Designing a minibinder against a pearl oyster GIY-YIG protein

The target was a GIY-YIG domain-containing protein from the pearl oyster Pinctada imbricata, and the sequence used may be just one domain of it.

Target sequence: MREIFPIPSIIAFRRDKNIQDILVHKKHNSMFYKSSNGSEPCGKKCAICNYVMLTTSFFGTDGEEYKIKGNLNCKTQNLIYSLRCKKCDKTVYVGQTGRTLYERMMVTISNVRNKKCDLITEHFNKNGHTLRDFQIVGIEKTFGGEITRLIKESFWIKKLKTLLPEGLNRQIDLV

Starting binder, 69 residues: SMIIEMLREEIAWLEANYNLVKRMRNELLDEGDDSPEVVETLVELVETGRYFKRQIKILKEMLAEAEAQ

The predicted pose of the binder on its target:
Amino acid sequence: MREIFPIPSIIAFRRDKNIQDILVHKKHNSMFYKSSNGSEPCGKKCAICNYVMLTTSFFGTDGEEYKIKGNLNCKTQNLIYSLRCKKCDKTVYVGQTGRTLYERMMVTISNVRNKKCDLITEHFNKNGHTLRDFQIVGIEKTFGGEITRLIKESFWIKKLKTLLPEGLNRQIDLV
Amino acid sequence: SMIIEMLREEIAWLEANYNLVKRMRNELLDEGDDSPEVVETLVELVETGRYFKRQIKILKEMLAEAEAQ
């Protein structure tokens, strides 16, 4: 019988990366982004500015404080973000985007206004909820592509406990 | 048919490896260690799982065609 877990060529391809170059890149990105870590509106009064929280940290459902990893605003690409509900006074959803936070949130907000059939829309249209309760927090700037973003999103979903029924995330399928 | 049996055996082997990779990935995620080294390992597990899933799809299409003959 063949070995159950062979190492495919995809794993070997990843070993060709220059480890020193990766470490220098991460260090330089950290320096430039850490000049003012936090979540903030872009300052251009764009359509999502009023929903984006100005903060350097946020709290999980366990009361633990989490510091925001990066300088994040409406125009930031490649990030993990969270949605907070003012009425529930907690984080209810974690998401990721390879596009700008603005581009992703415009779709989400449009879906809520148009009463689309999804969990976020349902939450912000039922039990006295409206978009006045809707808040956006950027939580981590990501590097390394889609799979890395999905993995980091998975870690944040677990930390913030946003899976159903406590939150609005469905179970993640990384394949 | 010999070809049909060979395809079924290959699919079963690939499915076993796919499920193993998924279990390893899920166990690693559940440990909560998000260090760069663990994230890199998780990237490799996800890539490997996607490879197995693609191969399984190809072979299942071949099997369906062979069974229709």

The site lay along a target helix bearing Ile147, Ile151, Ser154, Phe155, Lys158 and Lys159, beside a tail ending in Leu174 and Val175. The binder faced it with two helices and their connecting loop. All structures and outcomes here were computed predictions, with no experimental check.

Trial 1 put glutamine in place of Glu10, arginine in place of Leu29 and asparagine in place of Glu44. In the binder's first helix, Leu29 had packed against the target's Ser154 and Phe155, while Glu10 had grazed the target's Arg2. Glu44 had no stable contact. The variant ranked far lower than the starting design. Arg29 kept the Ser154 contact and hydrogen-bonded to the target's Val175 backbone, but left Phe155, and the binder shifted. Losing nonpolar cover over that aromatic ring was a plausible cause.

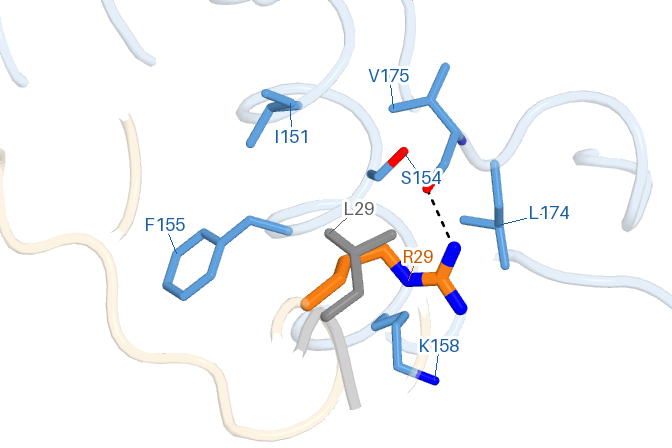
Arginine in place of Leu29 near the target's Ser154, Phe155 and Val175, with the old side chain gray, the new one orange and target residues blue. Each close-up shows one of several predicted models, with close polar atoms joined by dashes; a bond that most other predictions lack is treated as absent in the text.

Trial 2 used methionine in place of Val21, aspartate in place of Leu29 and methionine in place of Gly32. Val21 had no lasting contact, whereas Leu29 rested on the target's Phe155 and Gly32, in the loop, brushed it. The predicted loss was large, and the binder could not be placed reliably. Burying aspartate against a nonpolar surface means stripping water from a charge, which may have contributed.

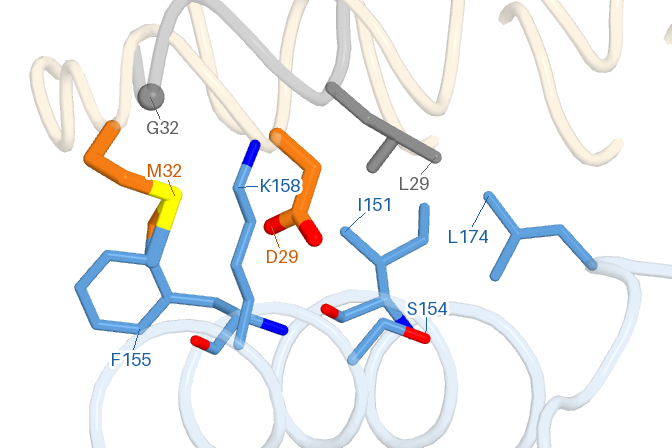
Aspartate in place of Leu29 and methionine in place of Gly32, with the target's Ser154, Phe155 and Lys158.

Trial 3 tried glutamate in place of Asn17, glutamine in place of Glu27 and isoleucine in place of Phe52, none of which had steadily touched the target. The ranking was essentially unchanged, so the starting design remained the running best. The new side chains stayed clear too. A shift separated the binder's Thr48 from the target's Pro8, suggesting that this contact mattered little.

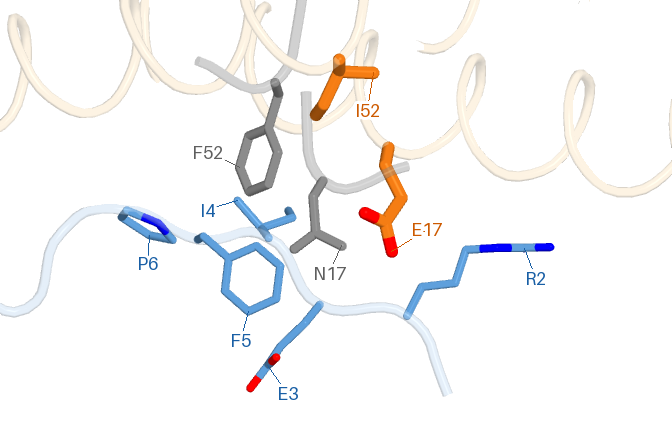
Glutamate in place of Asn17 and isoleucine in place of Phe52, with target residues Arg2 to Pro6.

Trial 4 combined glycine in place of Arg25, tyrosine in place of Leu29 and arginine in place of Glu40. Arg25 had leaned on the target's Leu174 and Leu29 on its helix, while Glu40 had no regular partner. This design ranked far lower, with no dependable binding position. Glycine tends to weaken helices, and tyrosine may have been too bulky for the leucine's space.

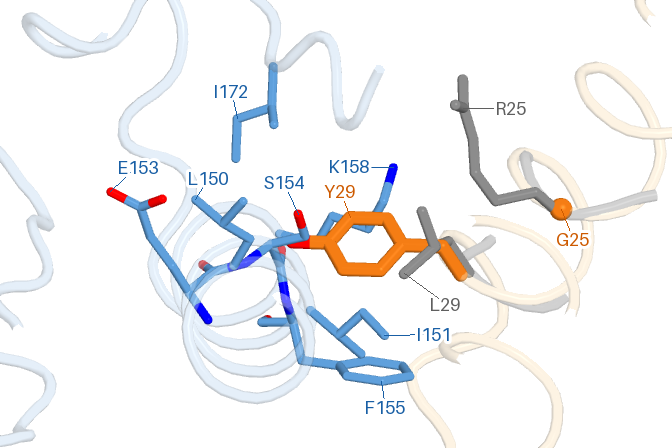
Tyrosine in place of Leu29 and glycine in place of Arg25, laid onto the earlier pose near the target's Ile151, Ser154 and Phe155.

Trial 5 introduced proline in place of Leu29, leucine in place of Glu47 and glutamate in place of Tyr51. Leu29 had covered the target's Ser154 and Phe155; in the second helix, Glu47 had met the target's Ile147 and Tyr51 its Pro8. The modelled interface deteriorated sharply, leaving the binder's placement uncertain. Proline was the likeliest culprit, since it cannot donate the backbone hydrogen bond that a helix needs.

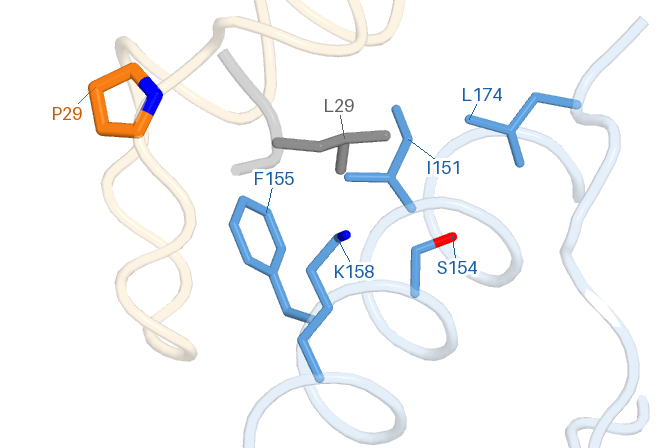
Proline in place of Leu29, laid onto the earlier pose beside the target's Ser154 and Phe155.

Trial 6 put isoleucine in place of Gly32, aspartate in place of Leu42 and glutamine in place of Val43. Gly32 had skimmed the target's Phe155, Leu42 had packed on Ile151 and Phe155, and Val43 on Ile147 and Ile151. The variant was predicted to bind far more weakly, and no convincing arrangement emerged. Polar groups facing this hydrophobic strip would probably have lost their water without finding new partners.

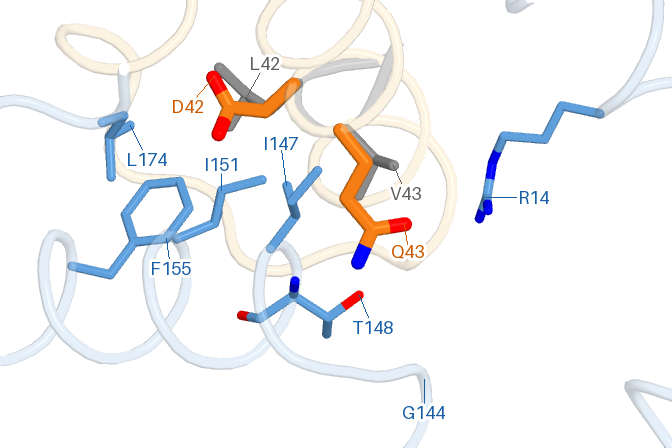
Glutamine in place of Val43 and aspartate in place of Leu42, laid onto the earlier pose by the target's Ile147, Ile151 and Phe155.

Trial 7 tested tyrosine in place of Trp13, tryptophan in place of Asp34 and tyrosine in place of Val43. Trp13 had rested on the target's Arg2 and Val43 on its Ile147 and Ile151. Asp34, in the loop, had touched the target's Phe155 and formed a salt bridge with Lys159. A large predicted loss followed, without a trustworthy model of the complex. Tryptophan could not have kept the salt bridge, and tyrosine may have crowded a space suited to valine.

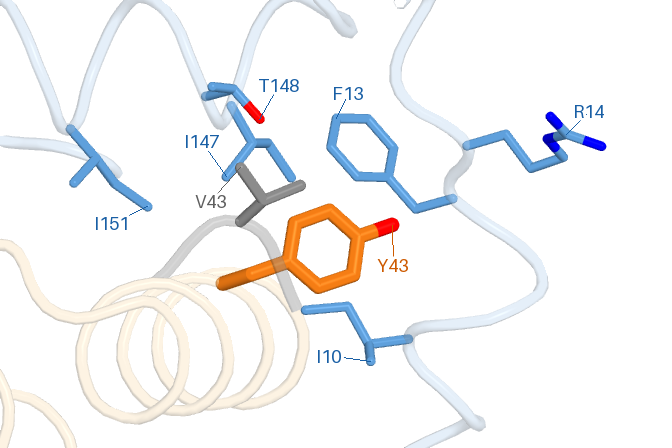
Tyrosine in place of Val43, with the target's Ile147, Thr148 and Ile151.

Trial 8 brought tyrosine in place of Glu44, leucine in place of Glu47 and arginine in place of Tyr51. Glu44 had been free of steady contacts, Glu47 had lain against the target's Ile147 and Tyr51 against its Pro8. The design ranked about level with the running best and was not kept. Leu47 still packed on Ile147, so a charge seemed unnecessary there, and Tyr44 grazed the target's Phe5 and Pro6. Packing on Pro8 vanished, as did a salt bridge from the binder's Arg50 to the target's Glu146, apparently at little net cost.

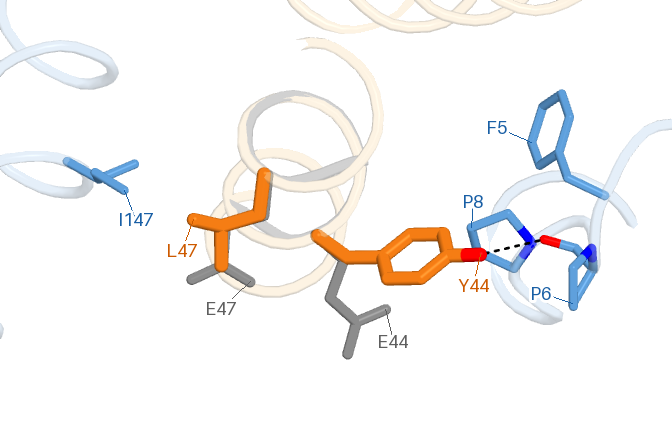
Tyrosine in place of Glu44 and leucine in place of Glu47, with the old binder laid onto the new pose near the target's Phe5, Pro6 and Ile147.

Trial 9 used tyrosine in place of Trp13, lysine in place of Leu28 and threonine in place of Glu44. Of these, only Trp13 had held a steady contact, with the target's Arg2. The variant ranked higher and became the running best, carrying all three replacements forward. Lys28 lightly touched the target's Phe155, Tyr13 and Thr44 made no stable contact, and the binder's Thr48 left the target's Pro8. These contacts did not explain the predicted gain.

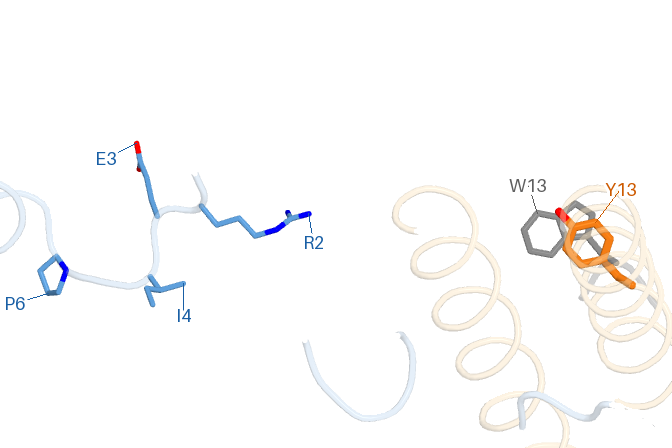
Tyrosine in place of Trp13, with the target's Arg2, Glu3, Ile4 and Pro6.

Trial 10 put glutamate in place of Asp33, lysine in place of Val39 and lysine in place of Glu47. Asp33 had brushed the target's Phe155, Val39 had skirted Thr148, Ile151 and Phe155, and Glu47 had packed on Ile147. The combination was expected to reduce affinity greatly, and the binder found no reliable seat. Lys39 may have pushed a charge into the nonpolar strip, close to the target's own Lys152.

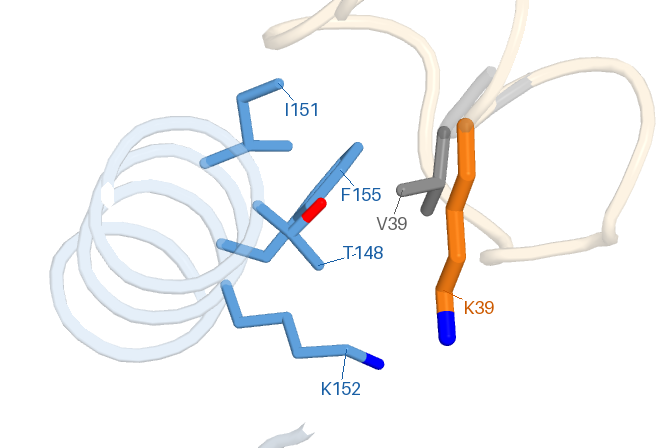
Lysine in place of Val39, laid onto the earlier pose among the target's Thr148, Ile151, Lys152 and Phe155.

Trial 11 tried serine in place of Asp30, glutamine in place of Glu47 and glutamine in place of Arg50. Asp30 had formed a salt bridge with the target's Lys158. Glu47 and Arg50 had both packed on the target's Ile147, with Arg50 also pairing with Glu146 and hydrogen-bonding to the Leu174 backbone. The result ranked far below the running best. Gln47 preserved its packing, but Ser30 and Gln50 only grazed the target. Shorter, neutral side chains probably could not supply the lost polar links.

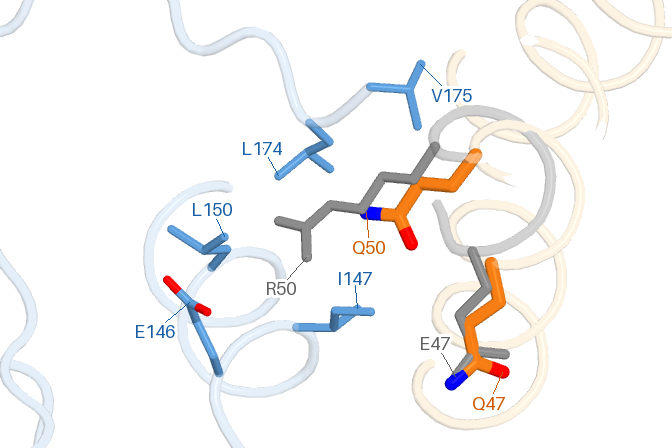
Glutamine in place of both Arg50 and Glu47, near the target's Glu146, Ile147 and Leu174.

Trial 12 combined lysine in place of Arg25, lysine in place of Leu42 and phenylalanine in place of Arg50. Arg25 and Arg50 had both reached the target's Leu174, and Leu42 had sat on its Ile151 and Phe155. The predicted loss was severe, with no well-defined complex. Lysine would have brought charge into a hydrophobic contact, and a phenylalanine side chain could not donate arginine's hydrogen bond; either might have been enough.

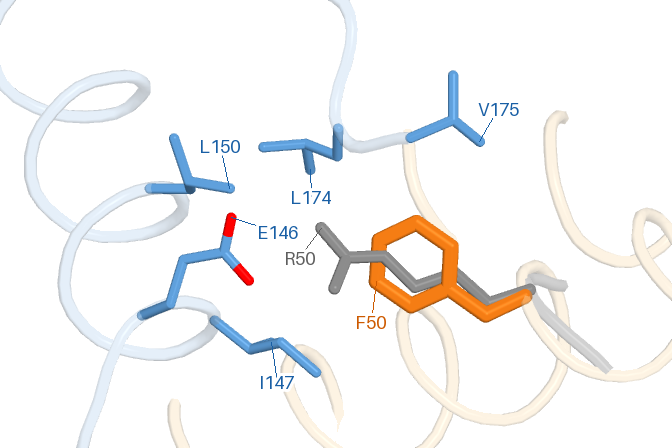
Phenylalanine in place of Arg50, laid onto the earlier pose by the target's Glu146, Ile147 and Leu174.

Trial 13 introduced arginine in place of Lys28, isoleucine in place of Leu42 and aspartate in place of Glu47. Lys28 had grazed the target's Phe155, Leu42 had packed on Ile151 and Phe155, and Glu47 on Ile147. The modelled interface deteriorated greatly. Ile42 kept both partners, but Arg28 lost touch and the shorter Asp47 hardly reached Ile147. Isoleucine and aspartate also favor helices less than the residues they replaced, though the contacts alone did not account for so large a drop.

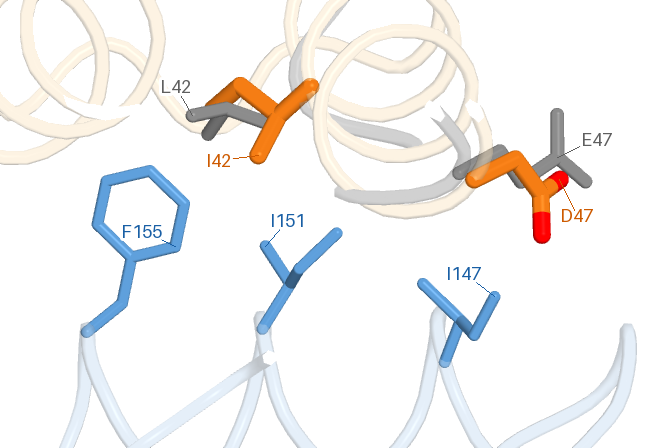
Isoleucine in place of Leu42 and aspartate in place of Glu47, with the target's Ile147, Ile151 and Phe155.

Trial 14 put arginine in place of Leu20, isoleucine in place of Arg25 and threonine in place of Val38. Arg25 had packed on the target's Leu174, while the other two had no steady contact. The design ranked far higher, and all three replacements passed into the new running best. Arg20 stayed clear of the target, Ile25 brushed its Leu174 and Val175, and Thr38 grazed its Phe155. As the binder shifted, its Lys22 packed on Val175 and its Lys53 hydrogen-bonded to that residue's backbone, while its Arg50 released Glu146 and Ile147. A better fit around the target's tail may have explained the predicted gain, though no single replacement could be credited.

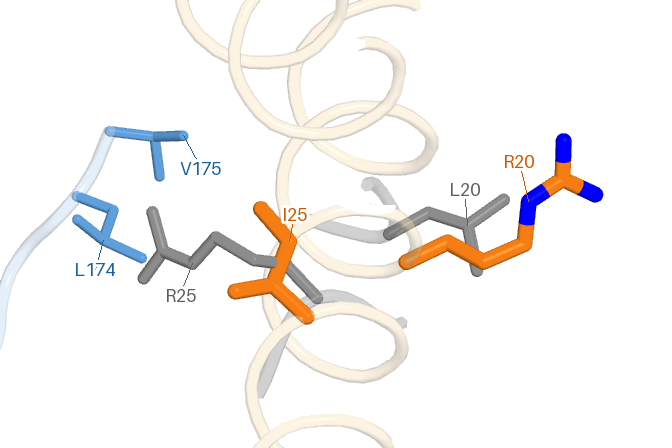
Isoleucine in place of Arg25 and arginine in place of Leu20, with the target's Leu174 and Val175.

Trial 15 used valine in place of Leu29, tryptophan in place of Gly32 and glutamate in place of Asp34. All three had touched the target's Phe155, Gly32 only lightly. Leu29 had also packed on the target's Ser154, and Asp34 had bridged to its Lys69 and Lys159. The variant was predicted to bind much more weakly and was dropped. Trp32 packed on Phe155 and Lys159, and the binder's Arg50 regained Glu146 and Ile147. However, Val29 only skimmed the surface, the binder's Val46 left the target's Ile151, and Glu34, though keeping both bridges, approached the target's like-charged Glu140. Looser central packing and repulsion probably outweighed the added contacts.

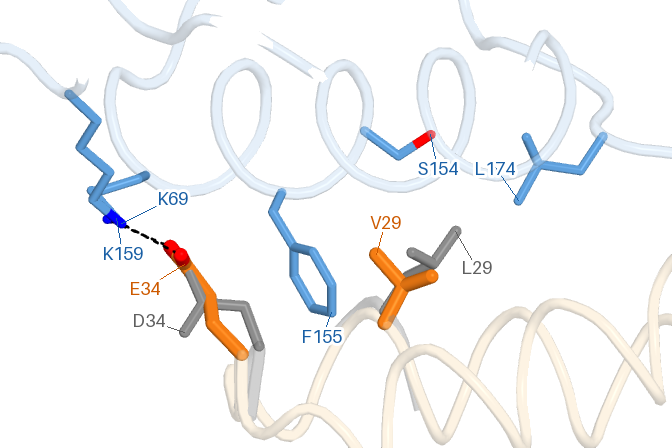
Glutamate in place of Asp34 and valine in place of Leu29, with the old binder laid onto the new pose near the target's Lys69, Phe155 and Lys159.

The best design overall came from trial 14. It ranked far higher than the start, had a confidently predicted interface, and carried Tyr13, Lys28 and Thr44 from trial 9 along with Arg20, Ile25 and Thr38.

Final binder: SMIIEMLREEIAYLEANYNRVKRMINEKLDEGDDSPETVETLVTLVETGRYFKRQIKILKEMLAEAEAQ

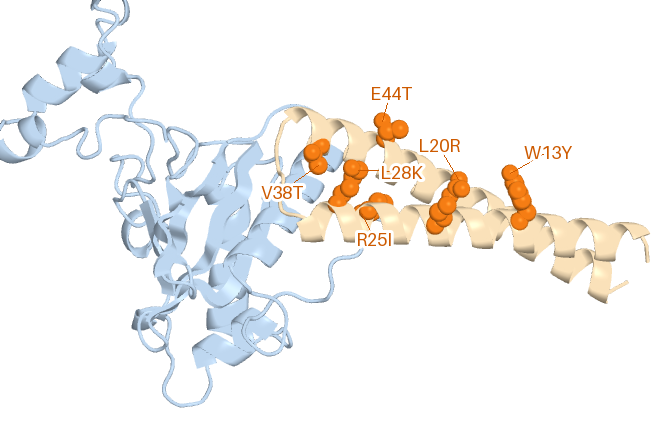
The final complex, with the target pale blue, the binder pale orange and side chains that differ from the start as orange spheres.

Because replacements always came in groups, the lessons for individual positions remained inferences. The predictions favored a close-fitting nonpolar face, with the binder's Leu29, Val39, Leu42, Val43 and Val46 covering the target's Ile147, Ile151 and Phe155. Position 47 seemed to need enough length to reach Ile147, with or without a negative charge. At the edge, the favored design paired Asp30 with the target's Lys158 and Asp34 with its Lys69 and Lys159. Around the target's tail, it used Tyr18 and Lys22 for packing on Val175, and the long donors Arg50 and Lys53 for hydrogen bonds to the Leu174 and Val175 backbone. Contacts with the target's Arg2, Pro8 and Glu146 appeared dispensable. The predictions argued against polar or charged side chains on the nonpolar face, changes of size or branching at positions 29, 42 and 43, proline within a helix, bulk in place of Gly32, and giving up the binder's two aspartate anchors or Arg50.